Single substitutions in a nanobody directed at CutA

The target is the divalent-cation tolerance protein CutA from Sphingomonas.

Target sequence: MIALVQVTFPDRETAERIGRAAVEARLAACCNLLGQCRSIYRWRNEVETADEVVAQFKTSSIRARRLVEHLTALHPYELPAIETWEAAAAPAVEEWVALETS

Starting nanobody, numbered sequentially rather than by an antibody scheme: EVQLVESGGGVVQPGGSLRLSCAASGFALRNYVVYWYRQAAGIERELIASINSRRLTFYVDSVKGRFTISRDNSENTMYLQMNSLRAEDTGLYYCAAEKTRESPSDTSNDFYWGQGTLVTVSS

The predicted pose of the binder on its target:
Amino acid sequence: MIALVQVTFPDRETAERIGRAAVEARLAACCNLLGQCRSIYRWRNEVETADEVVAQFKTSSIRARRLVEHLTALHPYELPAIETWEAAAAPAVEEWVALETS
Amino acid sequence: EVQLVESGGGVVQPGGSLRLSCAASGFALRNYVVYWYRQAAGIERELIASINSRRLTFYVDSVKGRFTISRDNSENTMYLQMNSLRAEDTGLYYCAAEKTRESPSDTSNDFYWGQGTLVTVSS
């Protein structure tokens, strides 16, 4: 099993900067920038929209909590939306992820 | 006028300590995520530590346990306490500050850099 962590950012530059920091720190094996999304959300009794960039990280199950903590500390939002789930992967992918997050 | 000014760099022996300061002017640090970056010769600038407006911290593994980032919002200043210094810690240290956003619709994109302060660890 590996862990997938998904987070939205205000723009591509921010996503790339924080994604690079996480990979360089060996908190994730990779960061995939999945593209732009239009977010629709409620804020202070108003429904608002904004454009965001979606990033998905692949990490080991043992590193996932630490990755989320570090993404939260680096993120420019007061309340960043960060989600984590486990996924099955090919054995070679699991090994690669474990090696790059050690 | 917006400014970040680092100070406290210098020459120190392995195992020694230094405290870097980064003074902000023209804006209130309390509303910013604050970063320290390091650049060794021939290498791209790397993030080594951060502290957000709620004092949650990040450290890369190579400095964790040895370096401590902190902020003093009343002095509008942030710090990096560096202990147990090693030769590989030699480099130019930059502070940076990024505006905290309350929601995705906050389009503030303020990101400021200091000019850097040199740290040399040599025996």
């Amino acid at each position: 099993m590996i862990a997938l962590v998904q987070v939205t950012f205000p723009d591509r530059e921010t996503a790339e900067r924080i994604g690079r920091a996480a990979v360089e720190a060996r908190l994730a094996a990779c960061c995939n920038l999945l593209g732009q999304c239009r977010s629709i959300y409620r804020w202070r009794n108003e429904v608002e929209t904004a454009d965001e960039v979606v990033a998905q990280f692949k990490t080991s199950s043992i590193r996932a909590r630490r990755l989320v903590e570090h993404l939260t500390a680096l993120h420019p939002y007061e309340l960043p939306a960060i989600e984590t789930w486990e996924a099955a992967a090919a054995p070679a992918v699991e090994e690669w992820v474990a090696l790059e997050t050690s | 006028e917006v400014q970040l000014v680092e100070s406290g760099g210098g020459v120190v022996q392995p195992g020694g300590s230094l405290r870097l300061s980064c003074a902000a002017s023209g804006f209130a640090l309390r509303n910013y995520v604050v970063y320290w970056y390091r650049q060794a010769a021939g290498i791209e600038r790397e993030l080594i530590a951060s502290i957000n407006s709620r004092r949650l911290t990040f450290y890369v593994d190579s400095v964790k346990g040895r370096f401590t980032i902190s902020r003093d919002n009343s002095e509008n200043t942030m710090y990096l306490q560096m202990n147990s210094l090693r030769a590989e810690d030699t480099g130019l240290y930059y502070c940076a500050a990024e505006k905290t956003r309350e929601s995705p619709s906050d389009t503030s994109n303020d990101f400021y850099w200091g000019q850097g302060t040199l740290v040399t660890v040599s025996s």

Every structure described here, like every gain, loss or lack of change, is a computational estimate and not a measurement.

The first design puts tyrosine in place of Phe111, a residue in the binder's CDR3 loop that rests against target Arg17. The substitution is computed to be neutral, so the starting sequence remains the incumbent, the best design so far. Tyrosine only grazes Arg17, while binder Leu56 gains contact with target Thr72. The added hydroxyl appears to find no useful partner.

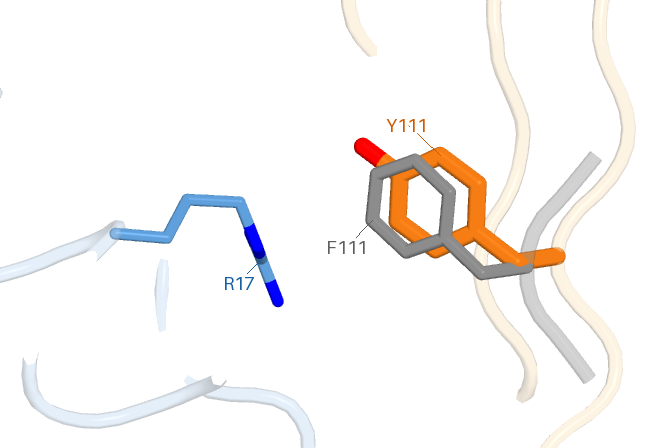
Tyrosine in place of Phe111 near target Arg17, with the old side chain gray, the new one orange and the target blue. Each close-up shows one of several predicted models, with close polar atoms joined by dashes; the text goes by what most predictions agree on, which may be fewer bonds.

Glutamine is next tried in place of Thr100, which lies in CDR3 against target Glu78. This is computed to be unfavorable. The complex cannot be modelled reliably, so there are no new contacts to interpret, though the longer side chain may be hard to accommodate.

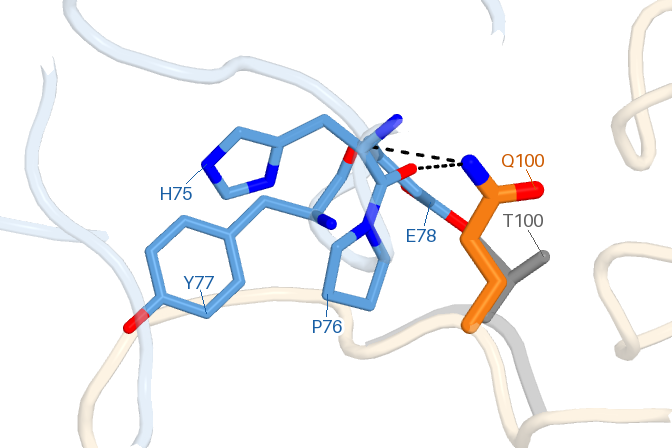
Glutamine in place of Thr100, with target His75, Pro76, Tyr77 and Glu78.

In CDR2, methionine goes in place of Ser50, which lightly brushes target Ala73 and Leu74. The effect is computed to be strongly unfavorable, and no dependable binding geometry emerges. One possibility is that serine occupies a space too tight for methionine, since light contact need not mean spare room.

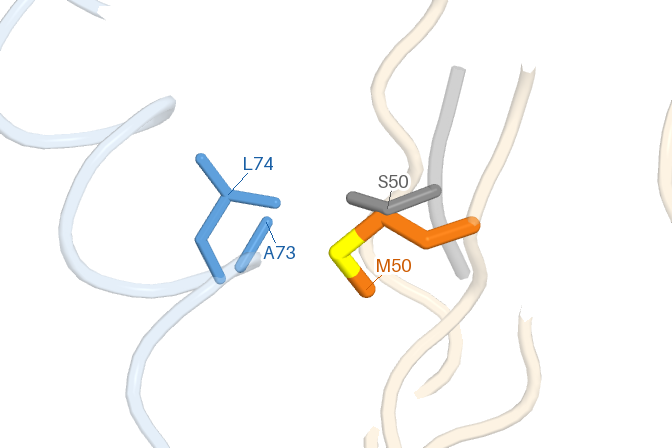
Methionine in place of Ser50, with target Ala73 and Leu74.

Arginine in place of Glu102 reverses the charge of a CDR3 residue that forms a salt bridge with target Arg44. The design is computed to be about equal to the incumbent and is not retained. The bridge gives way to two neighboring positive charges, which suggests that this ion pair contributes little on balance.

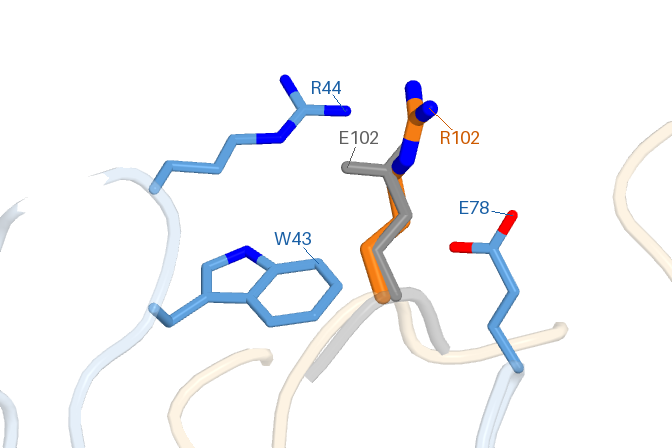
Arginine in place of Glu102, with target Trp43, Arg44 and Glu78.

Another design has leucine in place of Asn52, a CDR2 residue in marginal contact with target Thr72 and Ala73. It is computed to be strongly unfavorable. With no trustworthy placement of the binder, the cause is uncertain. Leucine is close to asparagine in size but lacks its hydrogen-bonding amide, which may be needed here.

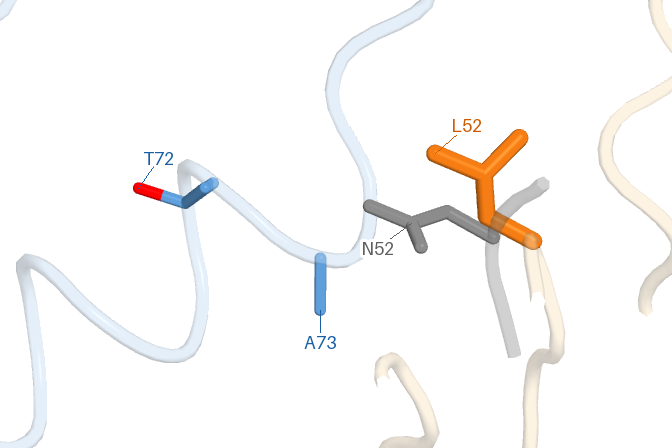
Leucine in place of Asn52, with target Thr72 and Ala73.

Alanine is introduced in place of Ser105 in CDR3. The serine hydrogen-bonds to target Glu48 and, through its backbone, to target Tyr41. This substitution is computed to be favorable, and the design becomes the incumbent. Alanine keeps the backbone bond and sits against Glu48, which now accepts a hydrogen bond from binder Ser103. The hydroxyl at position 105 may be dispensable because a nearby serine can serve the same carboxylate.

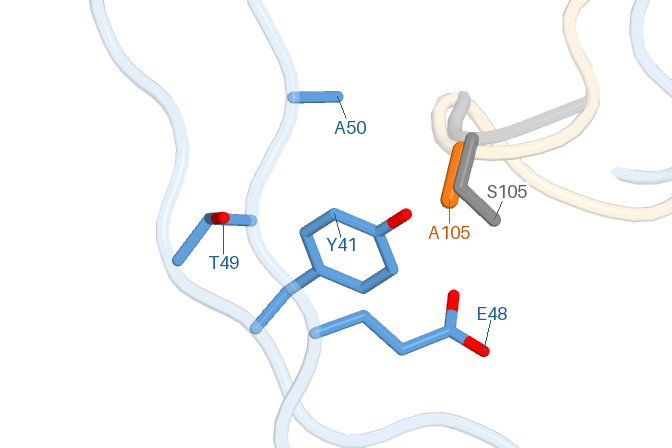
Alanine in place of Ser105, with target Tyr41, Glu48, Thr49 and Ala50.

On this background, glutamate goes in place of CDR2 Asn52, which in the incumbent hydrogen-bonds to the backbone of target Thr72. The result is computed to be strongly unfavorable, and the bound arrangement is left unresolved. Neither glutamate nor leucine can donate a side-chain hydrogen bond, so both outcomes are consistent with a need for the amide, whether at the interface or in shaping the loop.

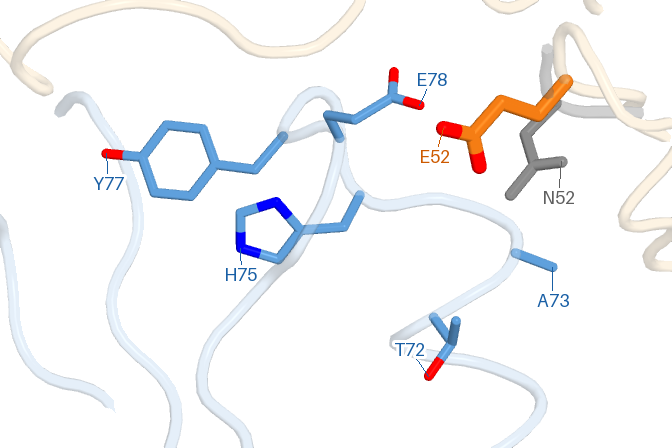
Glutamate in place of Asn52, overlaid on the earlier design's pose, with target Thr72, Ala73, His75, Tyr77 and Glu78.

Valine in place of Ser103 alters the CDR3 residue that touches target Trp43 and hydrogen-bonds to target Glu48. The change is computed to be unfavorable. Valine meets both Tyr41 and Trp43 of the target, but the hydrogen bond disappears, as does the contact between binder Ala105 and Glu48. The added nonpolar contact apparently does not repay these losses.

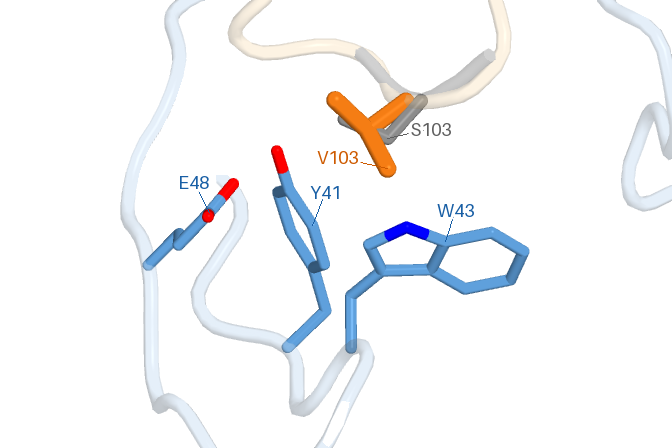
Valine in place of Ser103, with target Tyr41, Trp43 and Glu48.

Alanine in place of Thr100 shortens the CDR3 side chain that leans on target Glu78. Its effect is computed to be neutral, and the incumbent stands. Alanine loses the Glu78 contact and only skims target Pro76, implying that the threonine's packing is worth little.

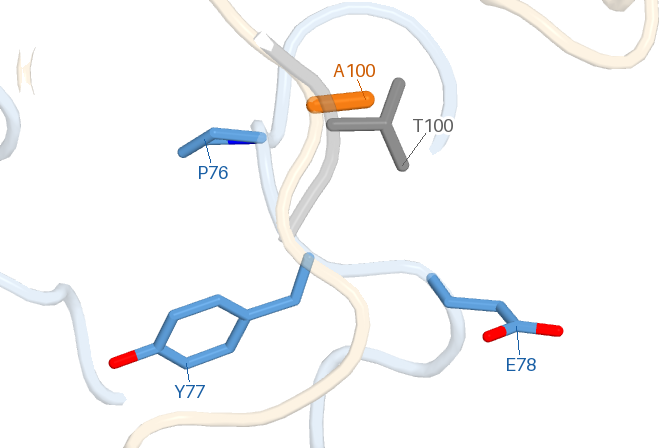
Alanine in place of Thr100, with target Pro76, Tyr77 and Glu78.

The next design carries asparagine in place of Arg101. This CDR3 arginine lies against target Pro10 and Tyr77, forms a salt bridge with target Asp11, and makes backbone-to-backbone hydrogen bonds with target Pro76 and Glu78. Replacing it is computed to be strongly unfavorable, and no credible model of the complex results. Asparagine has neither the reach nor the charge of arginine, which probably anchors the loop.

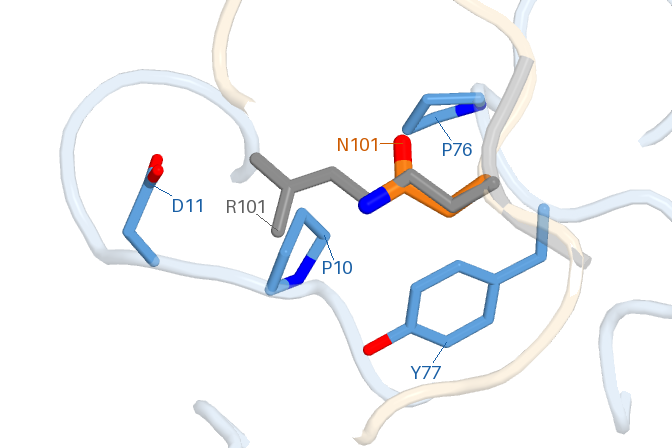
Asparagine in place of Arg101, with target Pro10, Asp11, Pro76 and Tyr77.

Glycine is then put in place of Arg55, a CDR2 residue with no consistent target contact. The design is computed to be favorable and becomes the incumbent, carrying Gly55 together with Ala105. Glycine makes no lasting contact either, so the contacts do not explain the gain. Its backbone freedom may suit the loop, or the loss of a positive charge may help.

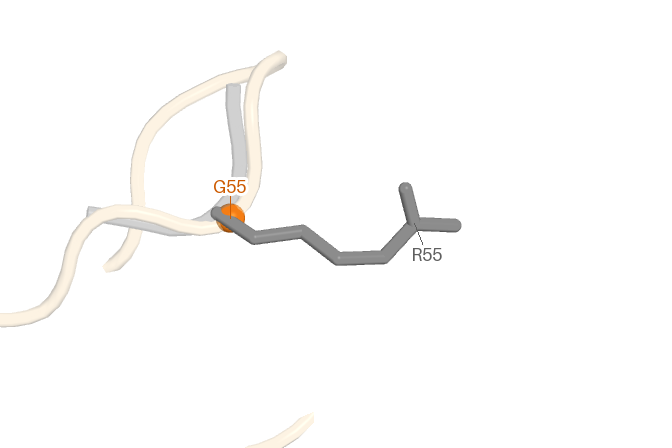
Glycine in place of Arg55, with no target residue near enough to be shown.

Aspartate in place of Glu98 trims a methylene from a CDR3 residue that forms a salt bridge with target Arg17 and touches target Pro76. The substitution is computed to be favorable and joins the other two in a new incumbent. Both contacts persist. A plausible reading is that the shorter, less flexible side chain holds the same ion pair at a lower conformational cost.

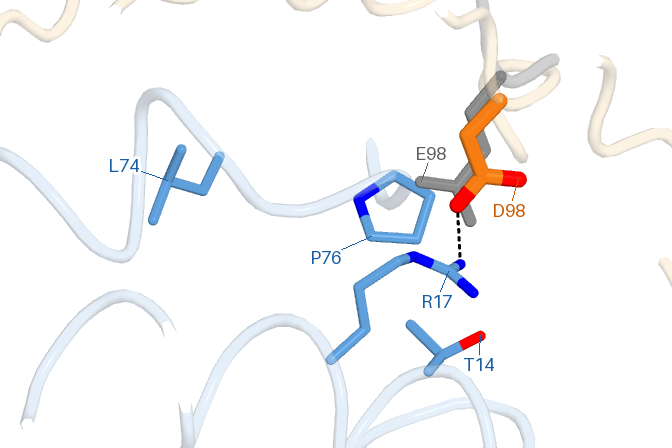
Aspartate in place of Glu98, with target Thr14, Arg17, Leu74 and Pro76.

Isoleucine is tested in place of Thr100, which still abuts target Glu78 from CDR3. This design is computed to be unfavorable. Isoleucine makes only glancing contact with target Pro76 and Glu78, and binder Glu102 no longer rests on Glu78. Since glutamine is also disfavored and alanine is tolerated, size seems to matter more here than polarity.

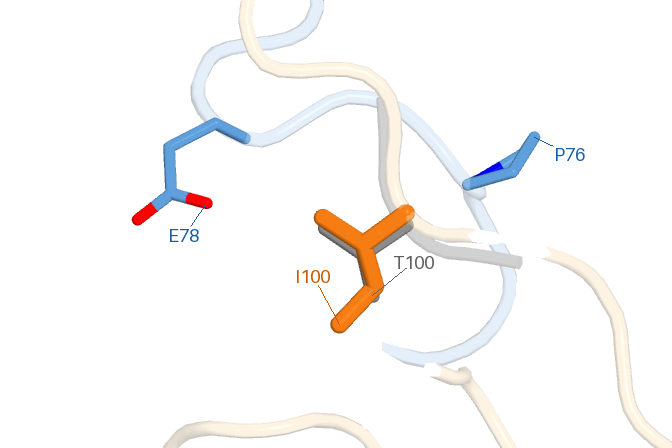
Isoleucine in place of Thr100, with target Pro76 and Glu78.

Phenylalanine goes in place of Ala105, the CDR3 residue that contacts target Glu48 and bonds through its backbone to target Tyr41. The outcome is computed to be unfavorable. The new residue touches target Tyr41, Trp43, Glu48 and Thr49, yet its backbone hydrogen bond is lost, along with the bond from binder Ser103 to Glu48. The ring probably shifts the loop away from the geometry these bonds require.

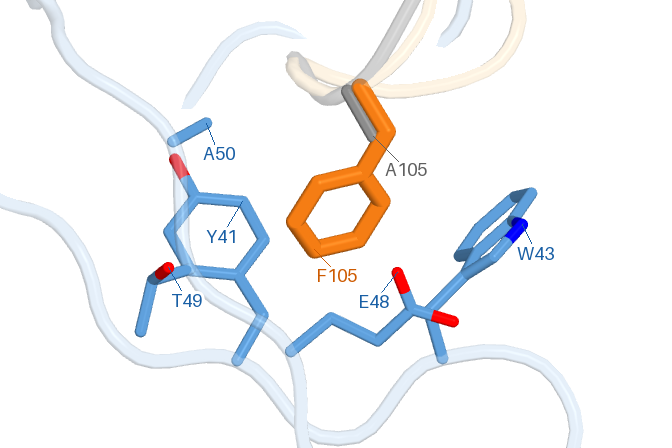
Phenylalanine in place of Ala105, with target Tyr41, Trp43, Glu48, Thr49 and Ala50.

In CDR1, valine is tried in place of Tyr35, which lies against target Leu74 and hydrogen-bonds to its backbone. The exchange is computed to make no appreciable difference, and tyrosine is kept. Valine still touches Leu74 but makes no hydrogen bond, and binder Glu102 loses its packing against target Glu78. Nonpolar contact with Leu74 may be sufficient at position 35.

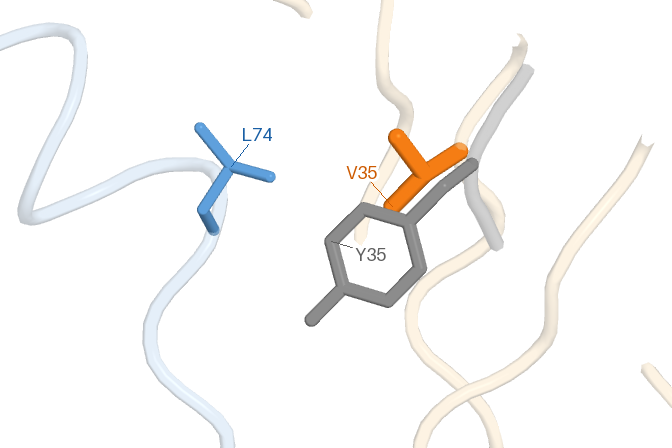
Valine in place of Tyr35, with target Leu74.

Tryptophan in place of Phe111 enlarges the CDR3 ring that rests against target Arg17. It is computed to be unfavorable. The Arg17 contact survives, but Leu47 of the binder framework parts from target Ala21. As tyrosine is tolerated, the likely difficulty is the bulk of the double ring, which may nudge the binder out of position.

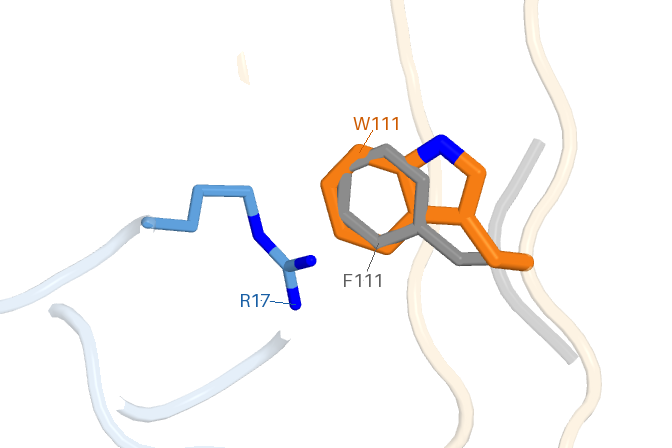
Tryptophan in place of Phe111, with target Arg17.

Tyrosine is put in place of Asp98, the CDR3 residue paired with target Arg17 and touching target Pro76. Relative to the incumbent, this is computed to be unfavorable. Tyrosine keeps the Pro76 contact and both touches and hydrogen-bonds to target Thr14, but the salt bridge is gone. The new contacts seem a poor exchange for a compact negative charge beside Arg17.

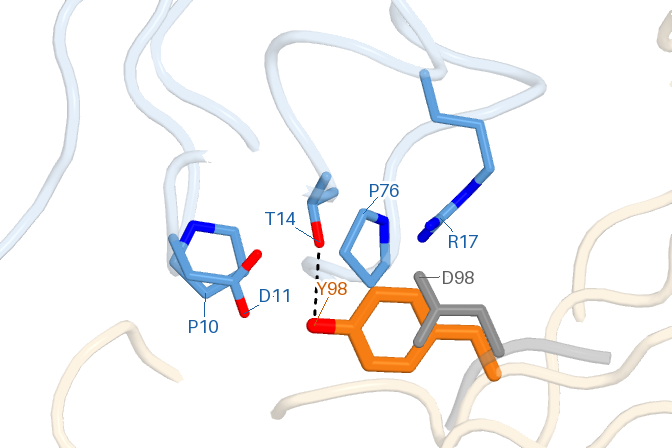
Tyrosine in place of Asp98, with target Pro10, Asp11, Thr14, Arg17 and Pro76.

The best design overall has glycine in place of Arg55, aspartate in place of Glu98 and alanine in place of Ser105. It is computed to be far more favorable than the starting nanobody, although its interface is predicted with only moderate confidence.

Final sequence: EVQLVESGGGVVQPGGSLRLSCAASGFALRNYVVYWYRQAAGIERELIASINSRGLTFYVDSVKGRFTISRDNSENTMYLQMNSLRAEDTGLYYCAADKTRESPADTSNDFYWGQGTLVTVSS

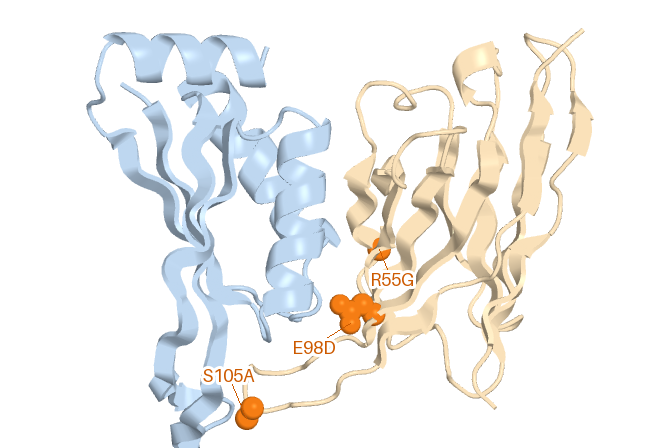
The whole final complex, with the target pale blue, the binder pale orange and the side chains that differ from the start as orange spheres.

Against this target, the predictions favor an interface carried largely by CDR3. They call for a short acidic side chain at binder position 98, facing target Arg17, and arginine at 101, lying against target Pro10 and Tyr77 with its backbone bonded to Pro76 and Glu78. That arginine's salt bridge to target Asp11 is absent from the final model, so its shape may matter more than its charge. Binder Ser103, Pro104 and Ala105 fit the target patch around Tyr41, Trp43 and Glu48, where a small hydrogen-bond donor at 103 and a small residue at 105 are preferred.

Outside CDR3, binder Val33, Tyr35, Leu47, Leu56 and Phe58 offer nonpolar surface to the target helix bearing Leu74, and binder Asp61 pairs with target Arg63 and Arg66. Of these, only position 35 is varied, and it accepts valine. The predictions also favor keeping binder Ser50 and Asn52 despite their sparse contacts, glycine at 55, and a single aromatic ring at 111, while the charge at 102 appears to matter little. They disfavor added bulk at 50, 100, 105 and 111, loss of Arg101 or the Asn52 amide, and trading the polar interactions at 98, 103 and 105 for broader packing.